# Reading a binder interface on a PqqD-family chaperone, one mutation at a time

The feature that catches the eye on this target is a tyrosine pair, in a strand stretch reading lysine-tyrosine-tyrosine-asparagine. The first of the pair offers a broad aromatic face with a polar hydroxyl at its tip, so a binder can both pack on it and hydrogen bond to it. The target is the lasso peptide biosynthesis PqqD family chaperone, and the sequence used may be one domain of it.

Target sequence: MSESSIFLTDVIAQDQGIVASDMAGEKVMLSVERGKYYNLGKTGGVIWDLIQSPVSVAGVIELLTDRYSVDRETCEQDVLPFLEKLRADGLIIVKAR

The tyrosine in question is Tyr37. Around it lie the hydrophobic strand residues Val19, Val28, Met29 and Leu30, the acidic Glu26, and a helical patch that includes Val32 and Phe82.

The binder is a 93-residue minibinder built from loops and three helices.

Starting binder: NLVVEGDPLAFEGFLKMAETLSPEERKIALERFFKNLVEEYREVERELEETEDEEEREYLRYMLREARKHKRKIAEILGFKDEEELRRYLESQ

Predicted starting complex, target first:
Amino acid sequence: MSESSIFLTDVIAQDQGIVASDMAGEKVMLSVERGKYYNLGKTGGVIWDLIQSPVSVAGVIELLTDRYSVDRETCEQDVLPFLEKLRADGLIIVKAR
Amino acid sequence: NLVVEGDPLAFEGFLKMAETLSPEERKIALERFFKNLVEEYREVERELEETEDEEEREYLRYMLREARKHKRKIAEILGFKDEEELRRYLESQ
């Protein structure tokens, strides 16, 4: 079991202190602490907005599969690594259930 | 991959976002971004040394040129003569 893994049952939310803005329909963010800039794109921006309040990873996957008419397995394969990068850079809070 | 760093367009976005920070936070963000560029430059140099495909080599050289331009711009914003002066300053901290 990987210590850095995010599971479908985890509850996630935006962390504090991240500056975010919409630029040409894409979500862009800046972490002063890490000196890093993130362009989440349009889809990543949708995910970011969905997690303004705590929500399970499974809930995010369900909303995305409904919105984009994509199969669940494909969605998980794209979303889980994305969320892990957000977690690793301290951009989201992850709480195990 | 939905998370993007090191893109030339990302640099312009970074500068715009940094303008929304307090002067002290902006300085910190710029210095840390510069340090990240130094590391990225080294990584691309190593990749170039091991890459044989000429088309990919040209892209890596383009990335090196862009990273250097960004480092020079940050040094200019922070009031240094050039990127080497800023690098030496940060290494002395």

In this starting model, the binder's Ala10, Phe14 and Met17 pack on the target's Tyr37, while Arg32 and Asn36 use their side chains to hydrogen bond to target backbone. Every complex here is a computed model, and every binding outcome is a prediction drawn from such models, not a measurement.

## Trial 1: methionine in place of Phe33

Phe33 sits on the binder's helix 2, where it only brushes the target's Gly35 and Tyr37. The mutation exchanges an aromatic side chain for a flexible, unbranched one.

Once methionine is introduced, the binder is predicted to become neither tighter nor weaker, so the starting design remains the current lead. Met33 now packs on Gly35, but elsewhere the binder's Val3 loses its packing on Tyr38 and Lys16 its packing on Met23. One hydrophobic side chain replaces another here, which may be why little changes.

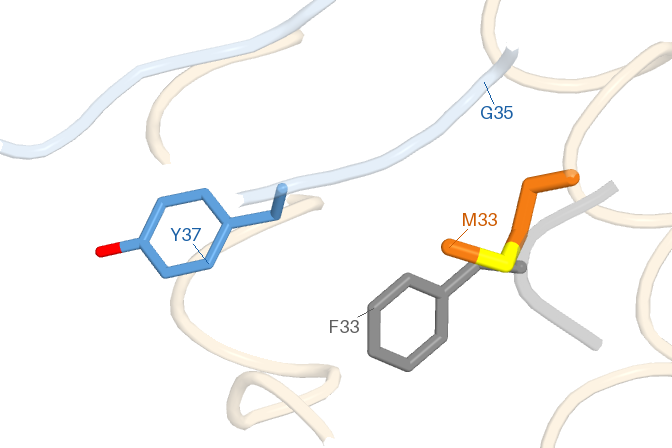
Close-up of methionine in place of the binder's Phe33, with the old side chain in gray, the new one in orange and the target's Gly35 and Tyr37 in blue. Here and below, any dashes link polar atoms that lie close in one sampled model; the text counts only contacts that most of the models share.

## Trial 2: tryptophan in place of Val3, aspartate in place of Asn36

Val3, in the binder's first loop, packs on the target's Tyr38. Asn36, on helix 2, hydrogen bonds through its side chain to the backbone of Arg34 and Gly35.

With both mutations in place, predicted binding falls, and the current lead is unchanged. Trp3 makes only slight contact with Lys85 and Leu86, and Asp36 lies near Arg34 and Lys36 without recovering the hydrogen bonds. Losing those bonds probably costs something, although the pair cannot show which mutation matters more.

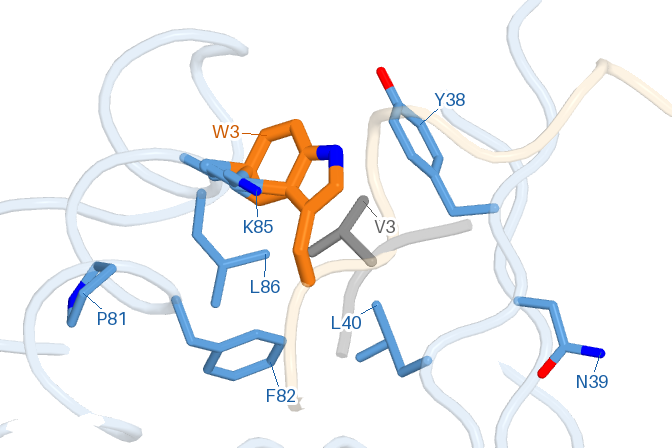
Close-up of tryptophan in place of the binder's Val3, with the target's Tyr38, Asn39, Leu40, Pro81, Phe82, Lys85 and Leu86 drawn.

## Trial 3: lysine in place of Val3, threonine in place of Phe33

Both positions return with different chemistry. In the current lead, Val3 packs on the target's Tyr38 and Phe33 grazes Gly35 and Tyr37. Lysine brings a long charged chain to the loop, and threonine a small side chain with a hydroxyl to helix 2.

Carrying this pair, the binder forms a predicted interaction stronger than that of the current lead, and it takes over as the lead. Thr33 hydrogen bonds through its side chain to the backbone of Gly35 and packs on Tyr37, whereas Lys3 merely skims Asn39. Nearby, the binder's Asp7 gains a hydrogen bond to Asn39, and Leu9 packs on Met23 and Glu26. Threonine's polar group plausibly helps, since phenylalanine's side chain has none, but the two mutations are not separated.

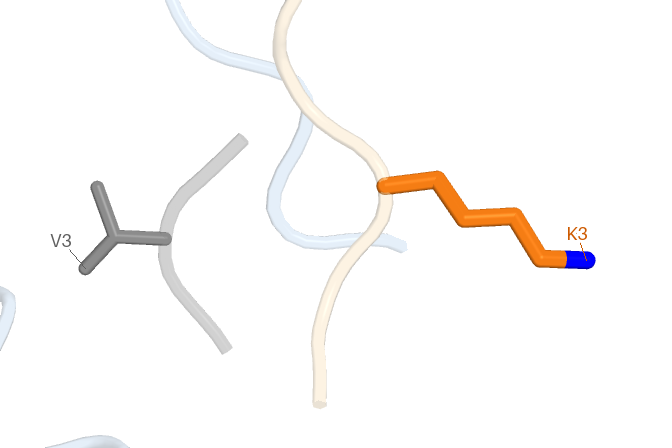
Close-up of lysine in place of the binder's Val3, with the old binder laid onto the new pose and no target residue close enough to be drawn.

## Trial 4: isoleucine in place of Met17, glutamate in place of Ile28

Met17, on helix 1, packs across the target's Val19, Ala20, Ser21, Val28, Met29 and Leu30. Ile28, on helix 2, lightly touches Val32.

The doubly mutated variant is predicted to engage the target less strongly than the current lead, which therefore stays. Ile17 keeps most of the old contacts but loses Val28, and Glu28 has no lasting contact at all. The binder's Ala29 and Arg32 also lose contacts with Val32. A charged glutamate is a poor match for a hydrophobic valine, which may contribute, but the shorter isoleucine could be equally responsible.

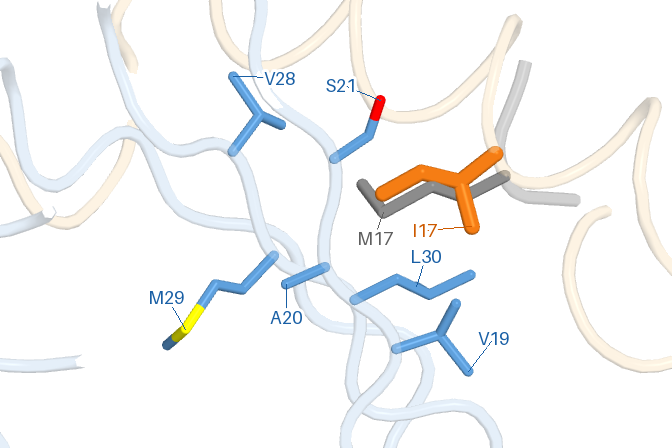
Close-up of isoleucine in place of the binder's Met17, with the target's Val19, Ala20, Ser21, Val28, Met29 and Leu30 drawn.

## Trial 5: arginine in place of Glu5, glutamate in place of Gly6

These neighbors lie in the binder's first loop, and neither has a steady contact with the target. The first mutation reverses a charge; the second adds a charged side chain where there was none.

With both, the binder likely ranks above the current lead, and the pair is carried forward. Arg5 forms a salt bridge with the target's Glu26, packs on Asn39 and shares a backbone-to-backbone hydrogen bond with it. Glu6 packs on Tyr37, and the binder's Leu2 now reaches Thr43, Ile47 and Asp78. The attraction between Arg5 and Glu26 is a likely contributor, though Glu6 arrives at the same time.

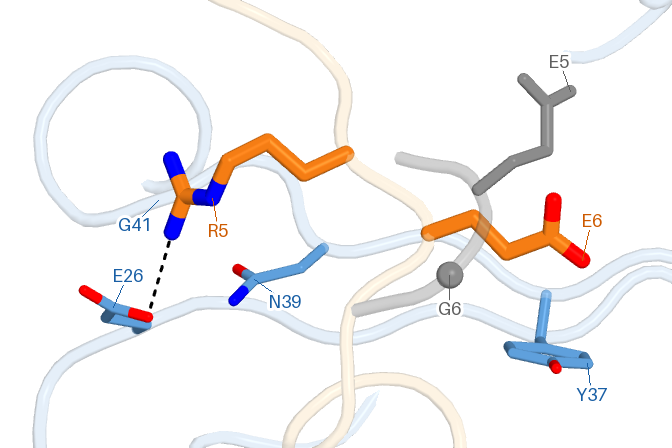
Close-up of arginine in place of the binder's Glu5 and glutamate in place of Gly6, with the old binder laid onto the new pose and the target's Glu26, Tyr37, Asn39 and Gly41 drawn.

## Trial 6: arginine in place of Met63

Met63 is on helix 3 and has no steady contact with the target. Arginine replaces a hydrophobic side chain with a positively charged one.

Once arginine is introduced, the binder is predicted to become far weaker, and the current lead holds. Arg63 does not contact the target either. Glu6 loses its packing on Tyr37, and Asp7 is no longer close to the like-charged Glu26. These contact changes do not explain so large a drop.

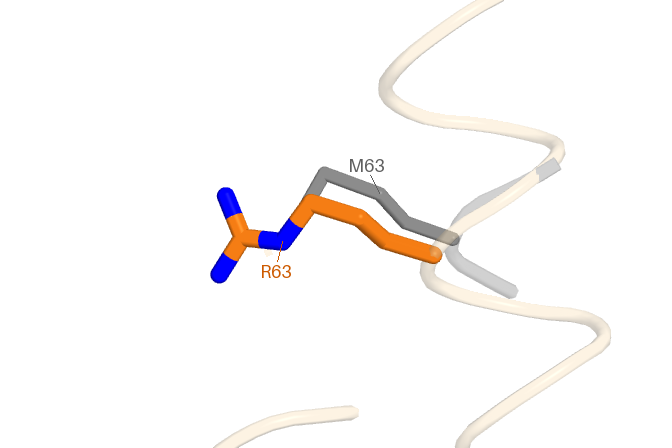
Close-up of arginine in place of the binder's Met63, with no target residue close enough to be drawn.

## Trial 7: asparagine in place of Asp7, isoleucine in place of Phe14

Asp7, in the loop, hydrogen bonds to the target's Asn39 and packs on it, while sitting near Glu26, a like charge. Phe14, on helix 1, packs on Leu30 and Tyr37.

With these two mutations in place, predicted binding falls a long way, and the current lead is kept. The model does not settle on a reliable placement, so no new contacts can be read from it. The combination leaves open whether one change or both are to blame.

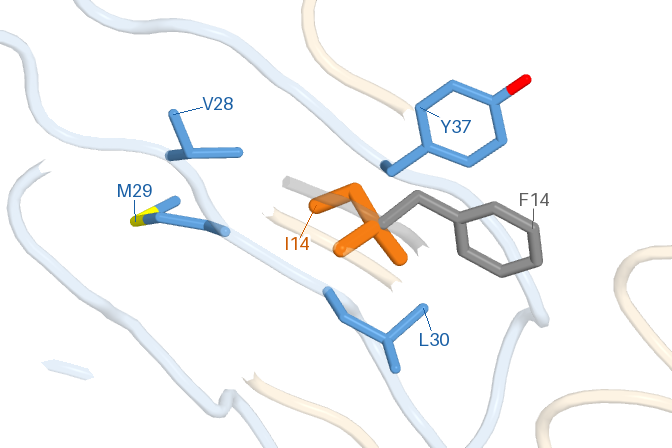
Close-up of isoleucine in place of the binder's Phe14, with the target's Val28, Met29, Leu30 and Tyr37 drawn.

## Trial 8: leucine in place of Val4, leucine in place of Asn36

Val4, in the loop, packs on the target's Tyr38, Leu40, Phe82 and Lys85. Asn36 still hydrogen bonds through its side chain to the backbone of Arg34 and Gly35.

Carrying both leucines, the binder forms a predicted interaction far weaker than that of the current lead, which does not change. Again the binder's placement is too uncertain to assign contacts. Leucine's side chain cannot hydrogen bond as Asn36 does, a plausible part of the loss, but the bulkier residue at position 4 is not ruled out.

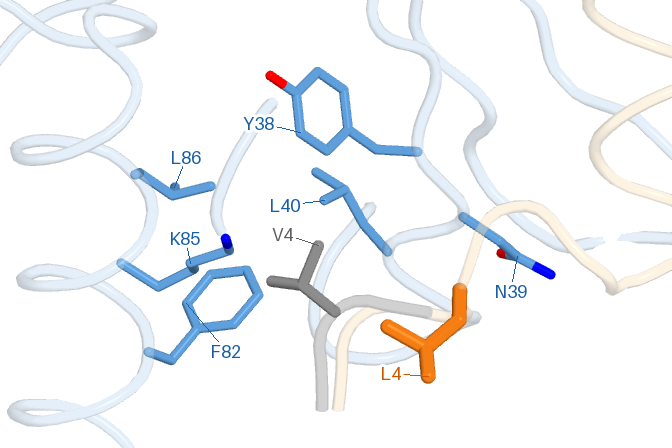
Close-up of leucine in place of the binder's Val4, with the variant laid onto the earlier design's pose and the target's Tyr38, Asn39, Leu40, Phe82, Lys85 and Leu86 drawn.

## Trial 9: asparagine in place of Asp7

Here the loop mutation is tested alone. Asp7 has its hydrogen bond and packing with the target's Asn39, set against its closeness to Glu26. Asparagine is almost the same size but carries no charge.

The asparagine variant is predicted to engage the target far less strongly than the current lead, so Asp7 stays. Asn7 loses Asn39 and only grazes Tyr37, while the binder's Leu9 lets go of Met23 and Glu26. Since size barely changes, the negative charge itself seems to matter here, despite the nearby Glu26.

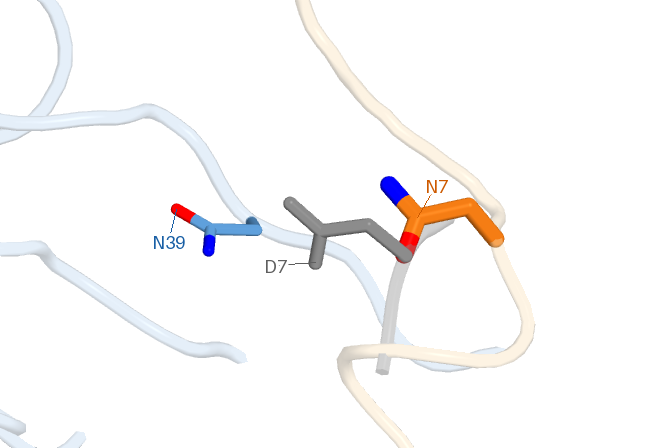
Close-up of asparagine in place of the binder's Asp7, with the target's Asn39 drawn.

## Trial 10: arginine in place of Leu9, leucine in place of Phe11

Both residues are on helix 1. Leu9 packs on the target's Met23 and Glu26, and Phe11 packs on Tyr37.

With this pair, the binder likely ranks far below the current lead, which remains in place. No trustworthy new pose emerges. Placing a charge where leucine met Met23 may be unfavorable, but the loss of an aromatic ring at position 11 could matter too.

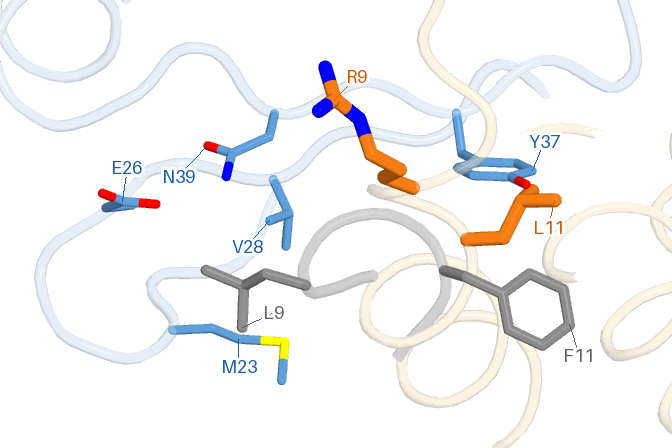
Close-up of arginine in place of the binder's Leu9 and leucine in place of Phe11, with the variant laid onto the earlier design's pose and the target's Met23, Glu26, Val28, Tyr37 and Asn39 drawn.

## Trial 11: isoleucine in place of Phe14

This trial isolates the helix 1 mutation. Phe14 packs on the target's Leu30 and Tyr37, and isoleucine keeps the hydrophobic character but removes the ring.

Once isoleucine is introduced, the binder is predicted to become far weaker, and the current lead keeps Phe14. The new contacts cannot be read reliably. Because both residues are hydrophobic, the likely loss is the aromatic ring and its size.

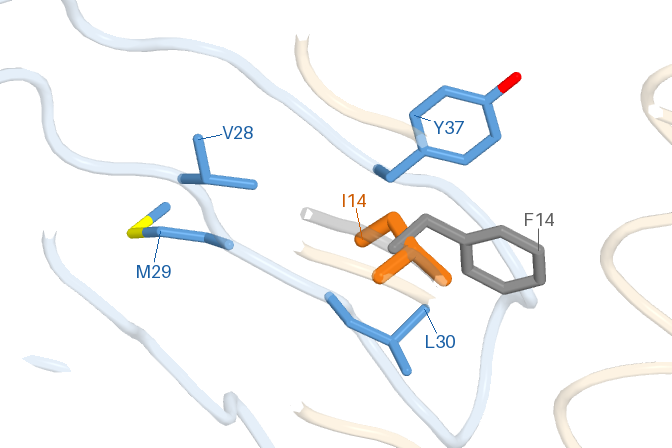
Close-up of isoleucine in place of the binder's Phe14 as a single mutation, with the target's Val28, Met29, Leu30 and Tyr37 drawn.

## Trial 12: tryptophan in place of Arg5, histidine in place of Leu9

Arg5 holds its salt bridge with the target's Glu26 and its contacts with Asn39. Leu9 packs on Met23 and Glu26.

With both mutations in place, predicted binding falls steeply, and neither is kept. Trp5 just grazes Tyr37, and His9 has only faint contact with Glu26 and Asn39. The binder's Glu6 also loses its packing on Tyr37. Tryptophan has no charge to pair with Glu26, a reasonable partial explanation, with histidine's share unknown.

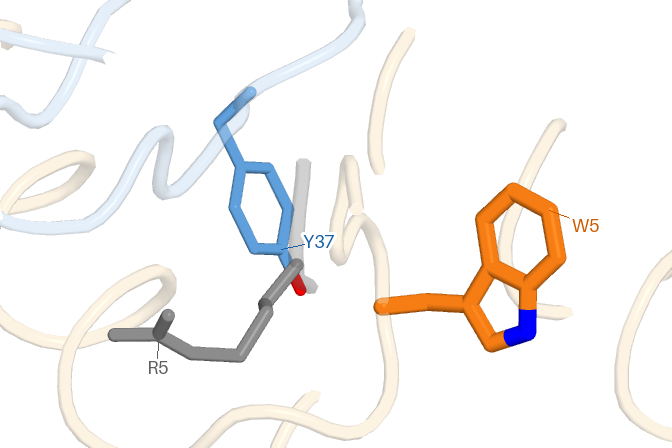
Close-up of tryptophan in place of the binder's Arg5, with the old binder laid onto the new pose and the target's Tyr37 drawn.

## Trial 13: isoleucine in place of Met17, isoleucine in place of Ala29

Met17 still spans the target's Val19, Ala20, Ser21, Val28, Met29 and Leu30. Ala29, on helix 2, packs on Val32.

Carrying the two isoleucines, the binder forms a predicted interaction weaker than that of the current lead, which stands. Ile17 loses Ala20 and Val28. Ile29 gains packing on Leu30 while keeping Val32, but the binder's Leu21 loses Val32. The shorter side chain at position 17 may cover the strands less well; the effect of Ile29 is not isolated.

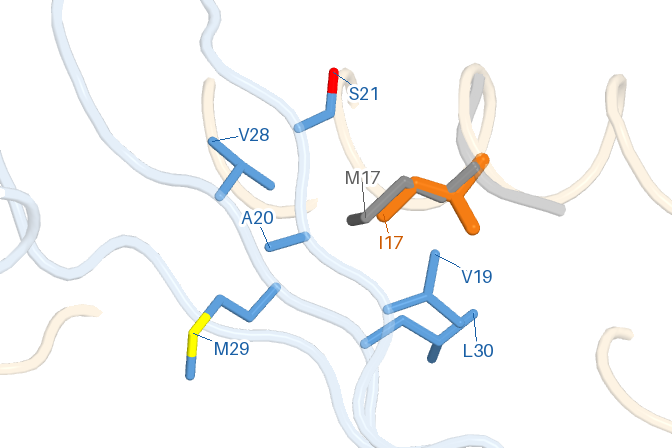
Close-up of isoleucine in place of the binder's Met17, with the target's Val19, Ala20, Ser21, Val28, Met29 and Leu30 drawn.

## Trial 14: arginine in place of Glu12

Glu12, on helix 1, packs on the target's Met23. Arginine reverses its charge and lengthens the side chain.

The arginine variant is predicted to engage the target more strongly than the current lead, and it becomes the new lead. Yet Arg12 makes less contact with Met23 than Glu12 did. The contacts leave this gain unexplained.

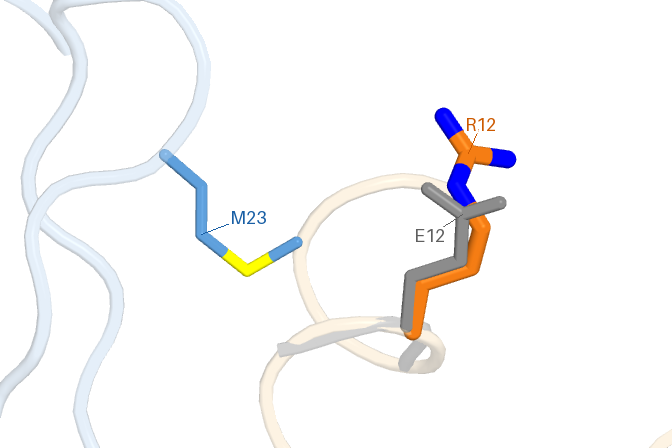
Close-up of arginine in place of the binder's Glu12, with the target's Met23 drawn.

## Trial 15: threonine in place of Ile28

Ile28 lies at the margin of helix 2's contact with the target, lightly touching Val32. Threonine is smaller and more polar.

With threonine, the binder likely ranks alongside the current lead, which keeps Ile28. Thr28 touches Val32 just as lightly. So slight a contact probably leaves little to gain or lose.

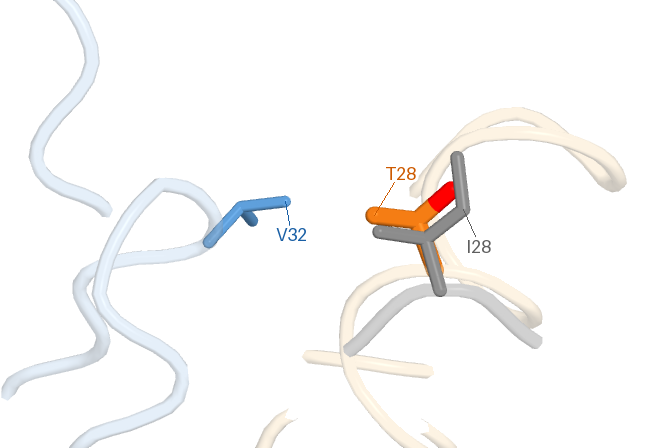
Close-up of threonine in place of the binder's Ile28, with the target's Val32 drawn.

## Trial 16: asparagine in place of Asp7, methionine in place of Thr33

Asp7 hydrogen bonds to the target's Asn39 and packs on it. Thr33 hydrogen bonds through its side chain to the backbone of Gly35 and packs on Tyr37.

Once both mutations are introduced, the binder is predicted to become far weaker, and the current lead is retained. Asn7 has no steady contact, and Met33 only skims Gly35. Glu6 swaps Tyr37 for Tyr38 and a salt bridge with Lys36, but also nears the like-charged Asp89. Losing the charge at position 7 probably accounts for much of this, as it did alone; methionine's share is unclear.

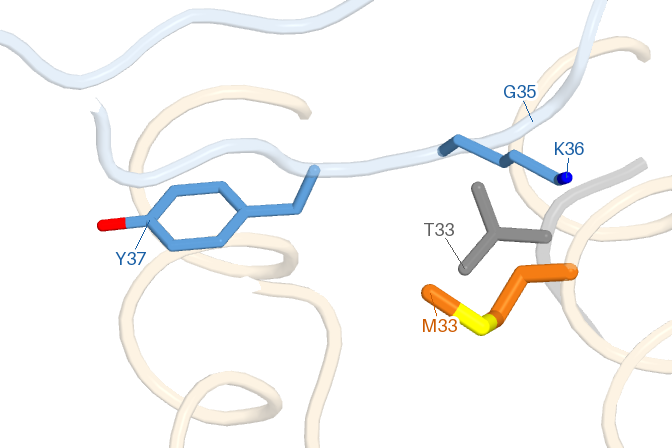
Close-up of methionine in place of the binder's Thr33, with the target's Gly35, Lys36 and Tyr37 drawn.

## The final design

The best design overall is the lead from trial 14, carrying Lys3, Arg5, Glu6, Arg12 and Thr33. It is predicted to bind far better than the starting design.

Final binder: NLKVREDPLAFRGFLKMAETLSPEERKIALERTFKNLVEEYREVERELEETEDEEEREYLRYMLREARKHKRKIAEILGFKDEEELRRYLESQ

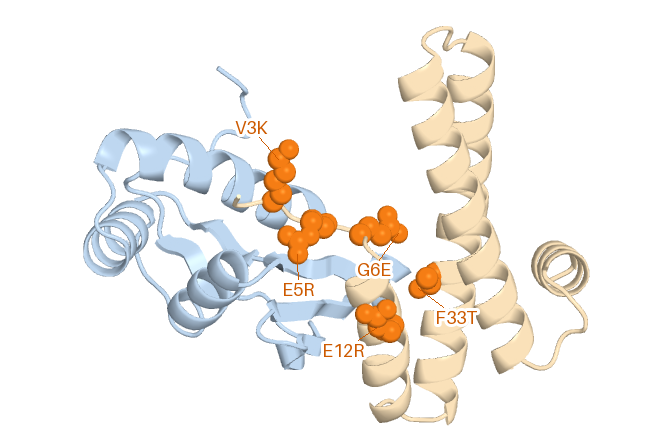
The whole final complex, with the target in pale blue, the binder in pale orange and the side chains that differ from the start as orange spheres.

## What this target wants from a binder

The predictions favor a binder that treats Tyr37 as the center of the site and keeps an aromatic residue against it. Phe14 is the clearest case, since isoleucine alone is predicted to cost a great deal. Position 7 wants a negative charge beside the target's Asn39; the neutral asparagine fares far worse even as a single mutation.

Other preferences are less certain because the mutations came in pairs. Arginine at position 5 suits the acidic Glu26, and a hydrophobic leucine at position 9 suits Met23. A long, flexible methionine at position 17 appears to fit the strand surface better than isoleucine, which sits in a weaker variant both times. On helix 2, Asn36 is worth keeping for its hydrogen bonds to target backbone, and threonine at position 33 offers a similar polar link to Gly35.

Arginine at position 12 is favored on its own, for reasons the contacts do not reveal. Position 28 tolerates threonine, so it is a poor place to look for large gains. The main things to avoid are removing the ring at 14 or the charge at 7, and putting arginine at position 63, where the predicted penalty is large even though the residue never touches the target.